# Side-chain swaps in a nanobody against a bacterial GNAT acetyltransferase

Target, a bacterial acetyltransferase (GNAT) domain-containing protein: MFMESRNQLSEQMKKCHFSDWERVFAALDGDHIAGYCTLAKTDCIPDVSYTPYIGFVFVGEQYRSNQLSEKLILSALAYAKELGFDKAYLVSDHVNLYEKYGFVKIDEKEAPWGAMDTIFMHLT

Starting binder, a nanobody (VHH): QVQLQESGGGLVQAGGSLRLSCAVSGISSSKVNMYWYRQAPGKQRELVAIIALEGYTKYADSAKGRFTISRDNTKNTVYLQMDNLKPEDTAVYYCNAENSRGPYWGQGTQVTVSS

A model of the two together, with the target as the first chain:
């Protein structure tokens, strides 16, 4: 559901206090945001050492056939490498989605709301 | 206290083979993600191979087809079998373990490949 995800992400981004290296990556089509993701120090799972995270990956419904998710992820990975990280992480319960982008499952942890989430890793 | 100890490095002729070992203590090797990194003089440390908790493996392009990472949980040890070695494989090889509590590093073992 595209509209619900967009609204939820916007509110979460407004609540986040990004540090000087954390970043939002956006794909624009004129004035329209076609998709976005973040590179951040933490994600929803507490008390883990994994950092940095690629999060809030979103591509608008009308743009999803344009491989924008992959381009956004690659941009975040390139930036993480520029910062000196050799790995980046992602939390998701999706199956067979992030594996297509080269992510590898490296852990499972219970989210604060009780569901089990997978922690994925990608080389930068 | 988690400790990693690499061994099995040394001098080898190009085209030869070496098997590196990483003995893990203080944690079960089945409870951590394990990696091999290497660092050649004057270069950045680079990832060589991964073995994840569920046995998934992945290799850097420079190692693919020549190196094999494996795990023996009964010996709490991770291995890197290196075949068809080339002079550019000369580096200090580091074992690295990772779980939710942090990365853990070994001291490194020197691999030198002569032409």
């Amino acid at each position: 559901m595209f509209m619900e995800s967009r609204n939820q992400l916007s509110e979460q981004m407004k609540k986040c206090h990004f540090s000087d290296w954390e970043r939002v990556f956006a794909a624009l089509d004129g004035d329209h945001i076609a998709g976005y993701c973040t590179l951040a120090k933490t994600d929803c799972i507490p008390d883990v050492s994994y950092t940095p995270y690629i999060g809030f990956v979103f591509v608008g419904e009308q743009y999803r056939s344009n491989q924008l998710s992959e381009k956004l992820i690659l941009s975040a990975l390139a930036y993480a490498k520029e910062l000196g990280f050799d790995k980046a992480y992602l939390v998701s319960d999706h199956v067979n989605l992030y594996e297509k982008y080269g992510f590898v499952k490296i852990d499972e942890k219970e989210a604060p709301w009780g569901a089990m989430d997978t922690i994925f890793m990608h080389l930068t | 206290q988690v400790q990693l100890q690499e061994s099995g490095g040394g001098l080898v002729q190009a085209g030869g083979s070496l098997r590196l070992s990483c003995a893990v203590s203080g944690i079960s090797s089945s409870k951590v993600n394990m990696y091999w990194y290497r660092q050649a003089p004057g270069k950045q440390r680079e990832l060589v191979a991964i073995i994840a908790l569920e046995g998934y493996t992945k290799y850097a392009d420079s190692a693919k087809g020549r190196f094999t990472i494996s795990r023996d949980n009964t010996k709490n040890t991770v291995y890197l079998q290196m075949d068809n070695l080339k002079p550019e494989d000369t580096a200090v090889y580091y074992c690295n373990a990772e779980n939710s509590r942090g990365p853990y590093w070994g001291q490194g073992t020197q691999v030198t490949v002569s032409s």

The site spans several target strands and their neighboring loops. The strands carry nonpolar Val104, Ile106, Met121 and Leu123, aromatic Tyr89, and charged Lys87, Lys105, Asp107, Glu108 and Lys109. The loops contribute Asp47 through Tyr50, Asp86 and Gly102.

Each chain is numbered sequentially, without an antibody scheme, and residues below belong to the binder unless marked as the target's. Each candidate is built from and compared with the template, the best design so far. All structures and binding effects here are inferred by computation, not observed in experiments.

## 1. Asn33 to Met

Asn33 in CDR1 rests against target Ile106 and hydrogen-bonds to its backbone. What happens with methionine here?

Prediction: The swap is predicted to be tolerated, and the template stays as it is. Met33 loses the hydrogen bond but still lies against target Ile106, so nonpolar contact may make up the difference.

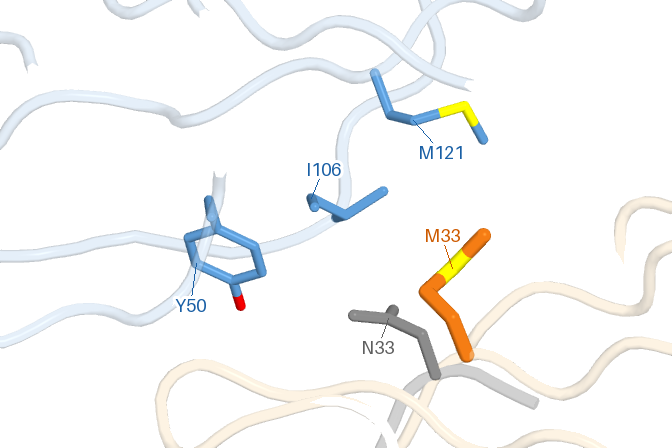
Asn33 to Met beside target Tyr50, Ile106 and Met121, with the old side chain gray, the new one orange and target residues blue. Throughout, dashed lines are the polar contacts of just the one model drawn; the text follows the consensus of the predictions, so the two can differ.

## 2. Glu98 to Tyr

Glu98 in CDR3 forms a salt bridge with target Lys87, hydrogen-bonds to target Tyr89, and lies against that residue and target Tyr50. How does tyrosine compare?

Prediction: This candidate is predicted to bind more weakly and is set aside. It has no reliable bound model, but tyrosine cannot form the salt bridge, and its ring may crowd the target's tyrosines.

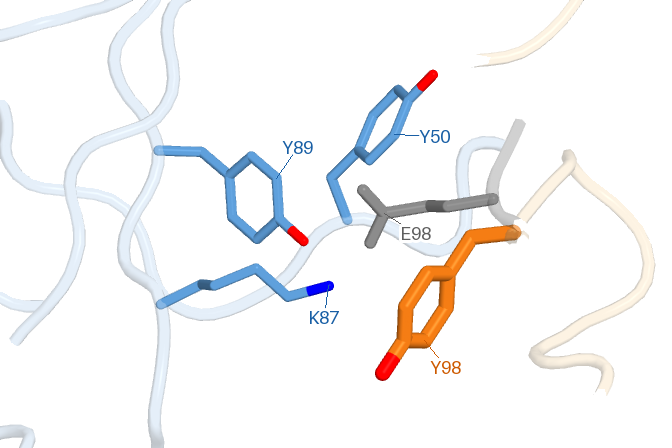
Glu98 to Tyr, overlaid on the template's pose, with target Tyr50, Lys87 and Tyr89.

## 3. Ala52 to Ser and Gly102 to Ser

Ala52 in CDR2 grazes target Val104 and Lys105, while the backbone of Gly102 in CDR3 hydrogen-bonds to target Ser49. What does serine at both positions do?

Prediction: The pair is predicted to be advantageous, and both swaps enter the template. Ser52 only brushes target Lys105, and Ser102 keeps just a faint contact with target Ser49. Elsewhere, Leu47 now meets target Lys87 and Lys58 meets target Val104. The gain may come from this resettling, and neither swap can be credited alone.

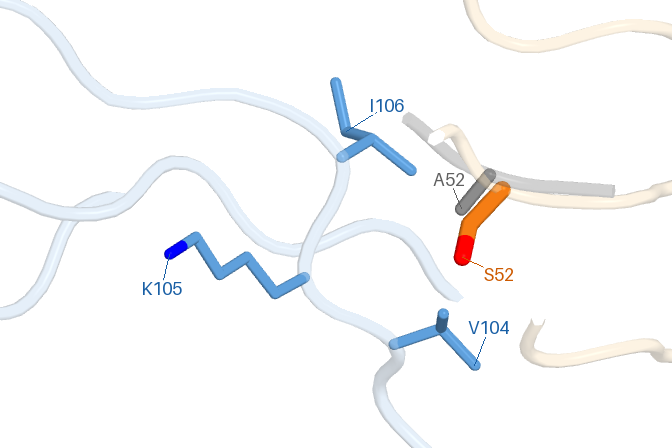
Ala52 to Ser beside target Val104, Lys105 and Ile106.

## 4. Tyr59 to Ile and Glu98 to Val

Tyr59 in CDR2 just reaches target Leu123. Glu98 contacts target Tyr50 and bonds to target Lys87 and Tyr89. What follows when both become branched and nonpolar?

Prediction: Much weaker binding is predicted, and the template is kept. No dependable pose emerges. Valine can make neither of glutamate's polar bonds, a plausible cause given candidate 2, although Ile59 may contribute.

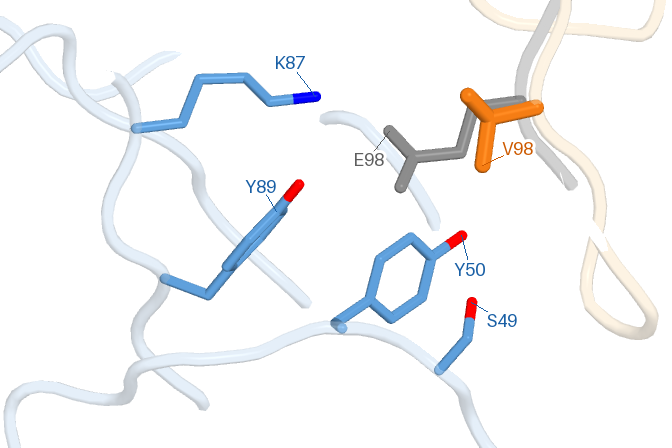
Glu98 to Val, overlaid on the template's pose, with target Ser49, Tyr50, Lys87 and Tyr89.

## 5. Leu53 to Lys

Leu53 in CDR2 makes only glancing contact with target Ile106. How does a long, positive side chain fare?

Prediction: Predicted binding is about the same, so the template keeps leucine. Lys53 lies against target Asp107 and forms a salt bridge with it, but Glu54 loses its bridge to target Lys105. The two effects may cancel.

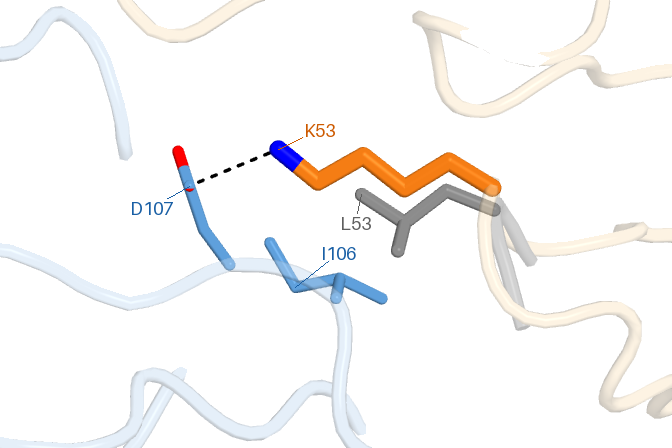
Leu53 to Lys beside target Ile106 and Asp107.

## 6. Leu53 to Asp

Leu53 still sits at the edge of target Ile106. What if it becomes short and negative?

Prediction: The swap is predicted to be severely damaging and is dropped. The binder cannot be placed with confidence. Since lysine here reaches target Asp107, repulsion between the two aspartates is a reasonable guess.

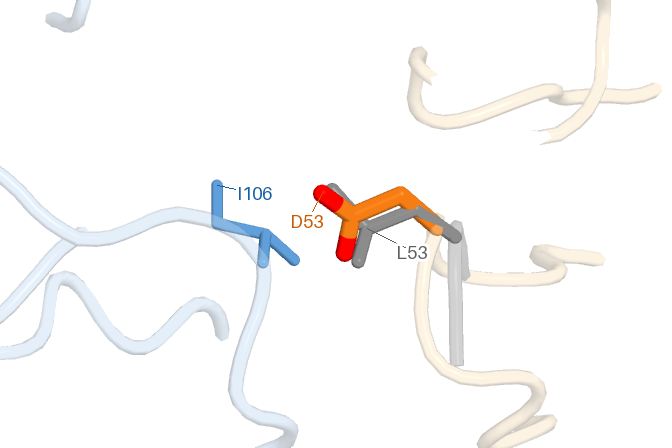
Leu53 to Asp beside target Ile106.

## 7. Tyr59 to Trp and Ser100 to Phe

Tyr59 grazes target Leu123. Ser100 in CDR3 nestles against target Val48 and Tyr50, hydrogen-bonds through its backbone to target Ser49, and also bonds to target Lys109. What do larger, aromatic replacements bring?

Prediction: The candidate is predicted to bind far more weakly, and neither swap is kept. Its pose is uncertain. A rigid ring at position 100 could disturb the backbone pairing with the target loop, but Trp59 could equally be responsible.

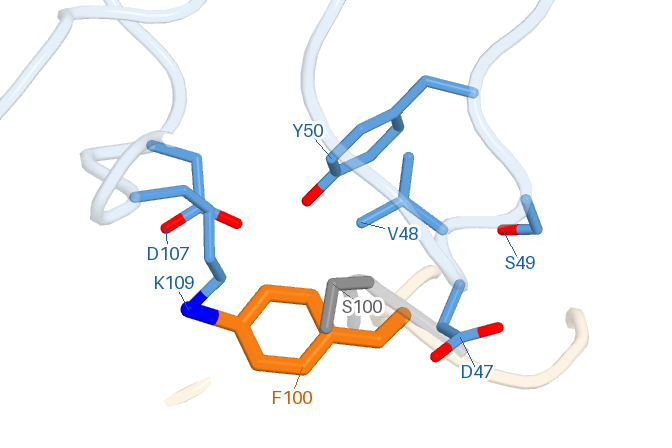
Ser100 to Phe with target Asp47 through Tyr50, Asp107 and Lys109.

## 8. Lys58 to Asn

Lys58 in CDR2 lies across target Val104 and Leu123. What is the effect of a shorter, neutral amide?

Prediction: Tighter binding is predicted, and Asn58 joins the template. It keeps both contacts and adds a hydrogen bond to the backbone of target Gly102, although Tyr56 loses its contact with target Val104. The amide probably helps by reaching a backbone partner while removing a charge from beside a nonpolar patch.

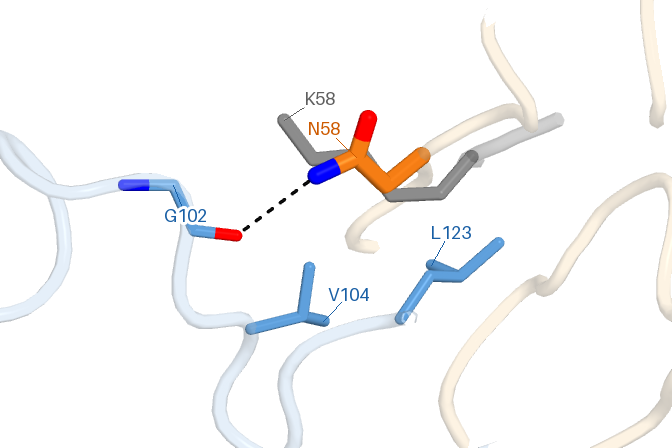
Lys58 to Asn beside target Gly102, Val104 and Leu123.

## 9. Ser102 to Ile

Ser102 lightly touches target Ser49. Does a bulkier, nonpolar residue change anything?

Prediction: Isoleucine is predicted to be tolerated without gain, so serine stays. Ile102 makes no lasting contact with the target, which suggests that this side chain contributes little to the interface.

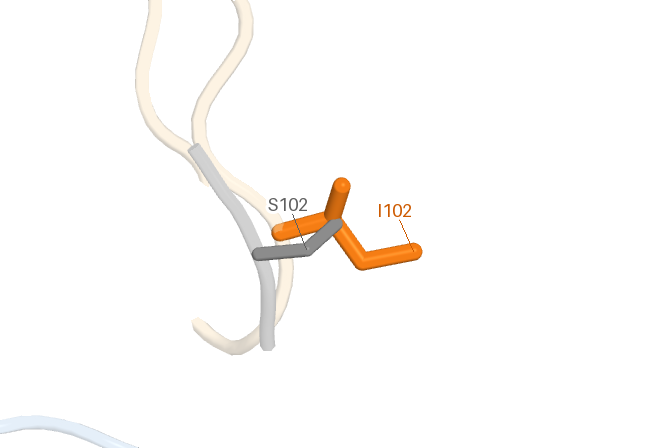
Ser102 to Ile, with no target residue near enough to draw.

## 10. Asn99 to Val and Ser100 to Asp

Asn99 in CDR3 skims target Ser49 and Tyr50. Ser100 lies against target Val48 and Tyr50, and its backbone hydrogen-bonds to target Ser49 and Tyr50. How does the double swap fare?

Prediction: It is predicted to be damaging, and the template stands. The binder shifts, and neither new residue stays in touch with the target. Asn33 loses target Ile106 and Tyr35 loses target Lys87. Ile50 gains target Val104 and Leu123, while Glu54 approaches the like-charged target Glu99. Losing the CDR3 anchor may cause the shift, though either swap could be the trigger.

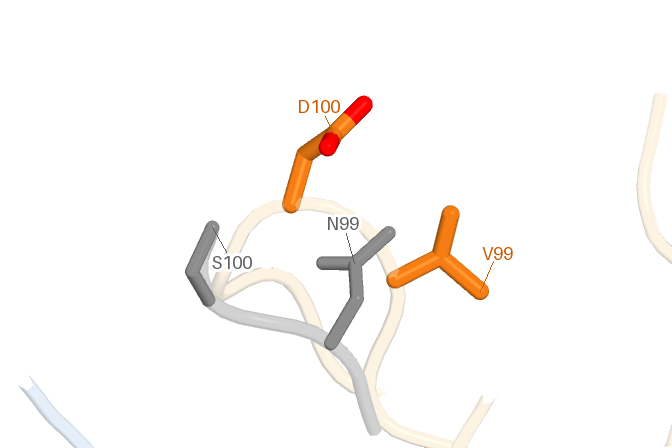
Asn99 to Val and Ser100 to Asp, with the old binder overlaid on the new pose and no target residue near enough to draw.

## 11. Ser29 to Phe and Ser52 to Gly

Ser29 in CDR1 has no stable target contact, and Ser52 brushes target Val104 and Lys105. What comes of enlarging one and trimming the other?

Prediction: The candidate is predicted to bind more weakly and is discarded. Phe29 finds no steady partner, and Gly52 only grazes target Lys105. Asn58 loses its contact with target Val104 as Ile50 gains one, and Tyr35 meets target Met121. Glycine may loosen CDR2, but the two swaps are not separated here.

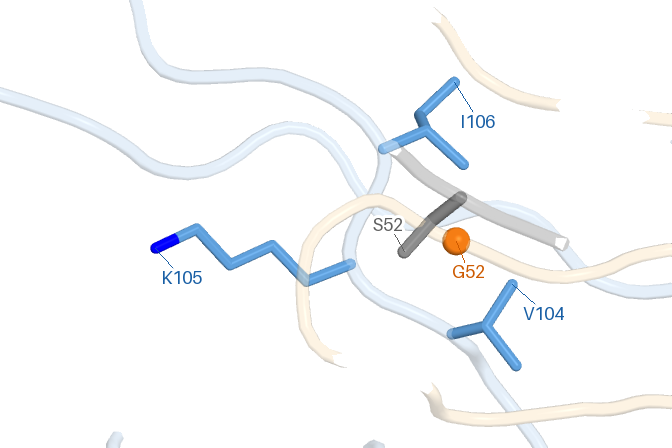
Ser52 to Gly beside target Val104, Lys105 and Ile106.

## 12. Leu53 to Lys

Leu53 still just reaches target Ile106, but the template now carries Asn58. What does lysine do in this setting?

Prediction: This time the swap is predicted to be advantageous, and it is carried forward. Lys53 again lies against target Asp107 and forms a salt bridge, but now Glu54 keeps its bridge to target Lys105. Adding a charge pair without giving one up probably explains the difference from candidate 5.

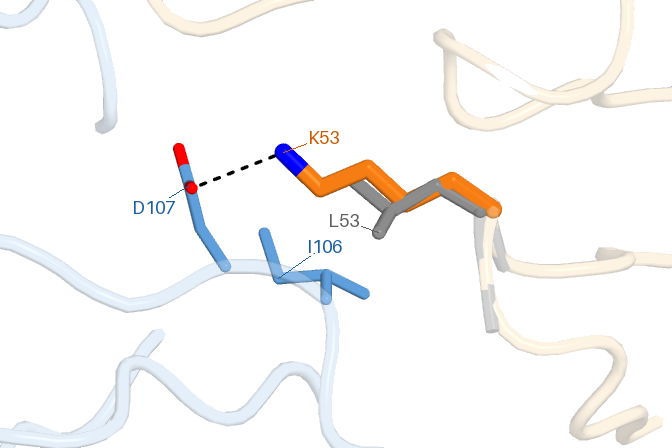
Leu53 to Lys beside target Ile106 and Asp107.

## 13. Asn33 to Tyr

Asn33 touches target Ile106 and hydrogen-bonds to its backbone. How does an aromatic ring compare?

Prediction: Binding is predicted to be far weaker, so Asn33 remains. No trustworthy pose is found. Methionine loses the hydrogen bond at no evident cost, so the likelier problem is that a broad, rigid ring does not fit where a flexible chain does.

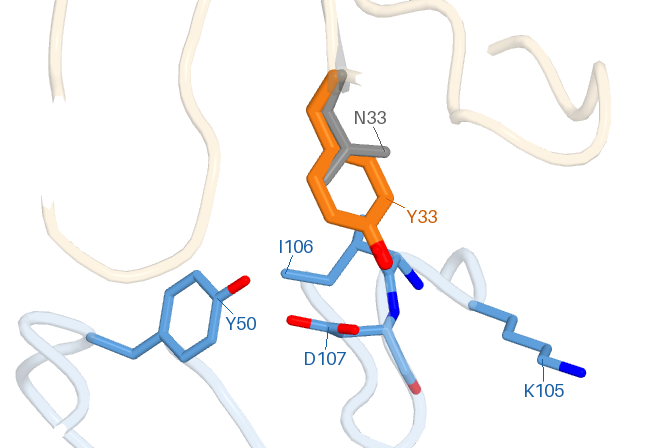
Asn33 to Tyr, overlaid on the template's pose, with target Tyr50, Lys105, Ile106 and Asp107.

## 14. Ile50 to Met and Ser100 to Gln

Ile50 in CDR2 sits on target Val104 and Met121. Ser100 contacts target Val48 and Tyr50 and pairs its backbone with target Ser49. What do two longer side chains do?

Prediction: Together they are predicted to be highly damaging, and both are dropped. Met50 keeps target Met121 but loses target Val104. Gln100 retains the loop contacts and adds hydrogen bonds to target Asp107, Lys109 and the Glu108 backbone. Tyr56 also gains target Val104, and Glu98 gains target Tyr50. Poorer nonpolar fit at position 50 may matter, but the contacts do not explain so large a loss.

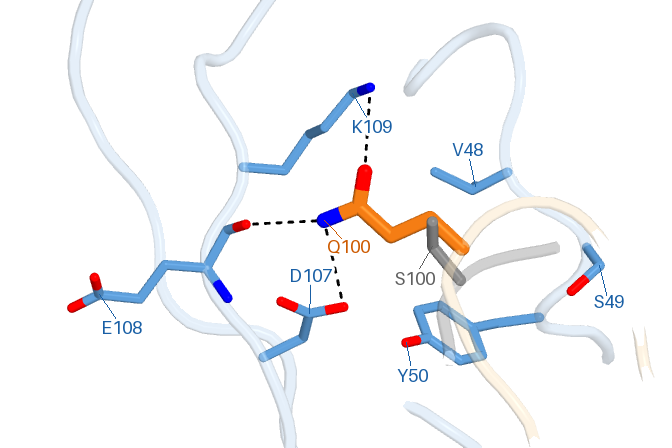
Ser100 to Gln with target Val48 through Tyr50 and Asp107 through Lys109.

## 15. Asn33 to Leu and Tyr59 to Phe

Asn33 rests on target Ile106 and bonds to its backbone, while Tyr59 grazes target Leu123. What happens when both lose their polar groups but keep roughly their shape?

Prediction: The candidate is predicted to bind much more weakly and is not kept. It has no reliable pose. Leucine lacks asparagine's hydrogen bond and methionine's flexibility, which may be costly. However, every candidate so far that alters Tyr59 also fares very poorly, so the cause stays open.

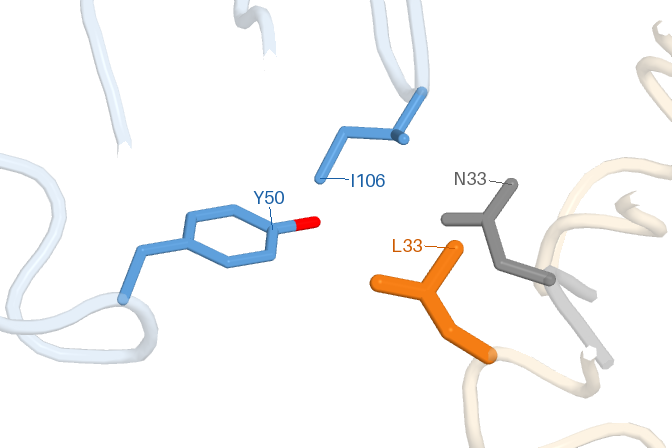
Asn33 to Leu beside target Tyr50 and Ile106.

## 16. Ser100 to Arg

Ser100 lies against target Val48 and Tyr50, its backbone bonded to target Ser49. What does arginine change?

Prediction: The swap is predicted to be tolerated, and the template keeps serine. Arg100 preserves the loop contacts, forms a salt bridge with target Asp107 and hydrogen-bonds to the target Glu108 backbone. It also presses against the like-charged target Lys109, while Lys53 loses its packing against target Asp107, as does Tyr56 against target Lys105. Gains and losses appear to balance, and size alone seems no obstacle here.

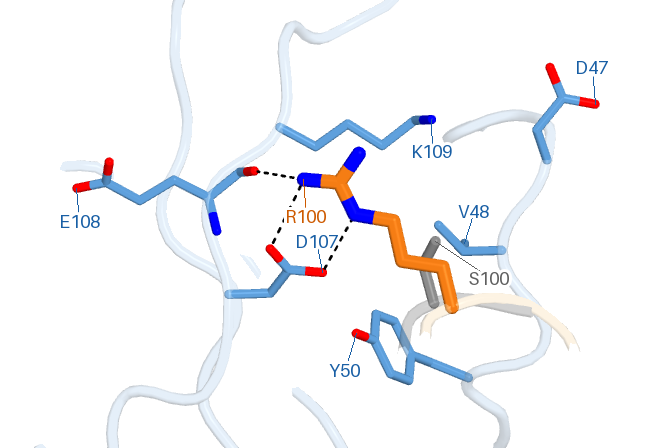
Ser100 to Arg with target Asp47, Val48, Tyr50 and Asp107 through Lys109.

## 17. Tyr35 to Gln

Tyr35 in CDR1 leans on target Lys87. How does glutamine fare in its place?

Prediction: The swap is predicted to be strongly damaging, and tyrosine stays. The bound arrangement is uncertain. The ring probably gives the target lysine a broad, firm surface that a flexible amide cannot supply.

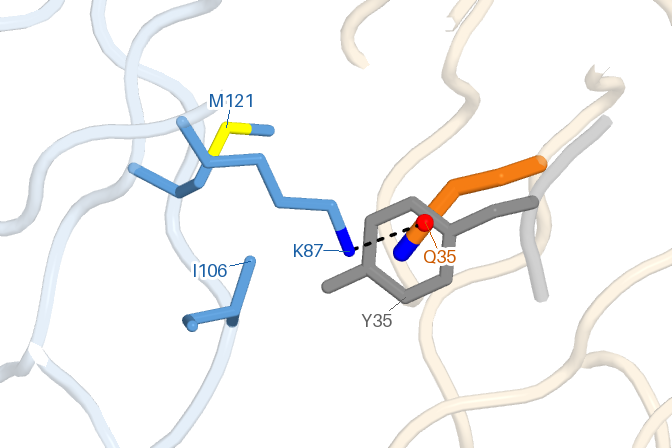
Tyr35 to Gln beside target Lys87, Ile106 and Met121.

## 18. Glu54 to Tyr

Glu54 in CDR2 forms a salt bridge with target Lys105. What follows from exchanging the charge for a ring?

Prediction: The candidate is predicted to bind more tightly and becomes the template. Tyr54 lies along target Lys105, Ile106 and Asp107 and hydrogen-bonds to the target Glu108 backbone. Ser52 also gains a hydrogen bond to the target Lys105 backbone. Wider coverage of this strand likely outweighs the lost salt bridge.

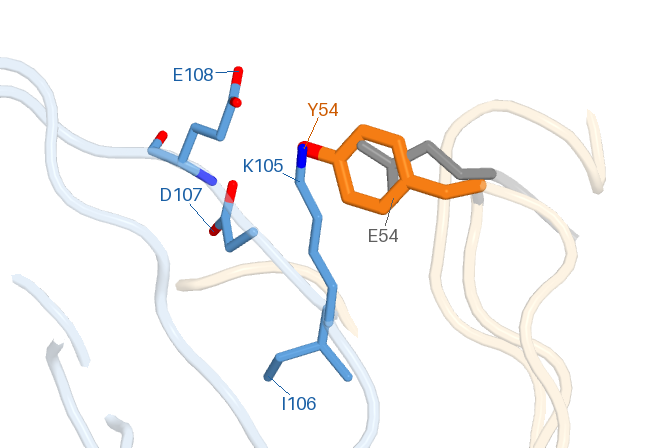
Glu54 to Tyr beside target Lys105 through Glu108.

## 19. Ser29 to Phe and Pro103 to Asn

Neither Ser29 in CDR1 nor Pro103 in CDR3 has a steady target contact. What does replacing both do?

Prediction: The pair is predicted to be advantageous, and both swaps are kept. Neither new residue holds the target, but Glu98 now nestles against target Tyr50 and Tyr89, and the Arg101 backbone hydrogen-bonds to target Ser49. Removing proline may let CDR3 settle, though the effect seems indirect and neither swap is tested alone.

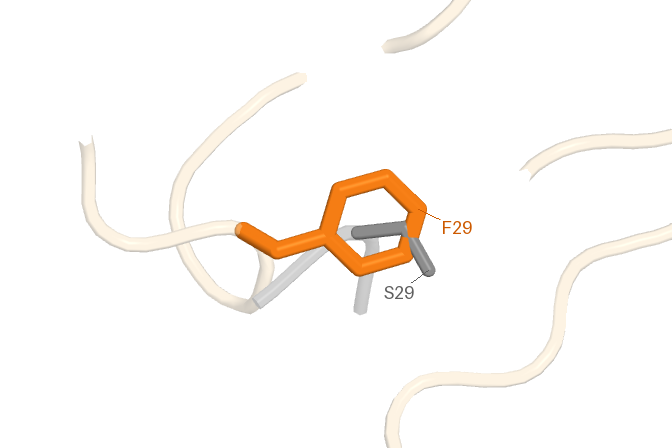
Ser29 to Phe, with no target residue near enough to draw.

## The final design and what this target favors

Candidate 19 is the best design overall: QVQLQESGGGLVQAGGSLRLSCAVSGISFSKVNMYWYRQAPGKQRELVAIISKYGYTNYADSAKGRFTISRDNTKNTVYLQMDNLKPEDTAVYYCNAENSRSNYWGQGTQVTVSS

It carries Ser29 to Phe, Ala52 to Ser, Leu53 to Lys, Glu54 to Tyr, Lys58 to Asn, Gly102 to Ser and Pro103 to Asn. It is predicted to bind far more tightly than the starting nanobody, with a confidently modelled interface.

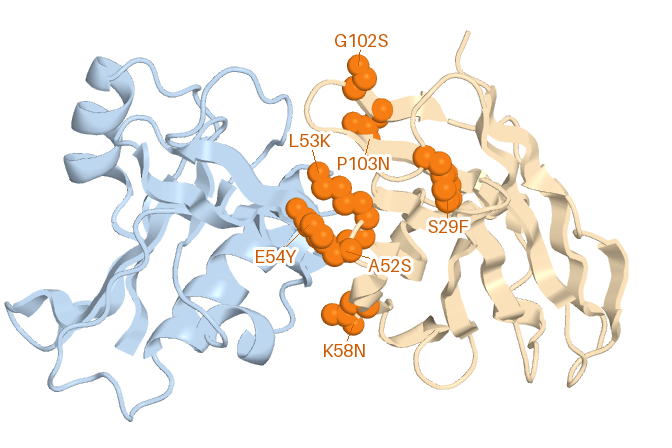
The final complex, with the target pale blue, the binder pale orange and side chains that differ from the start as orange spheres.

The predictions favor a CDR2 that follows the target from Gly102 to Glu108. Ser52, aromatic Tyr54 and Asn58 hydrogen-bond to the target backbone, positive Lys53 pairs with target Asp107, and nonpolar Ile50 covers target Val104 and Met121. Nearby, position 33 suits asparagine or flexible methionine against target Ile106.

Around target Asp86 and Lys87, they favor keeping the ring of Tyr35, accompanied by the unvaried framework residues Tyr37, Arg45 and Leu47. In CDR3 they favor glutamate at 98, which still bonds to target Tyr89 in the final model although its salt bridge is absent. Position 100 suits serine or arginine, with its backbone paired to target Ser49.

The predictions disfavor aspartate at 53, tyrosine at 33 or 98, and glutamine at 35. Replacing Ile50 or Tyr59, or putting glycine at 52 or phenylalanine, aspartate or glutamine at 100, also looks risky, though that evidence comes only from paired swaps.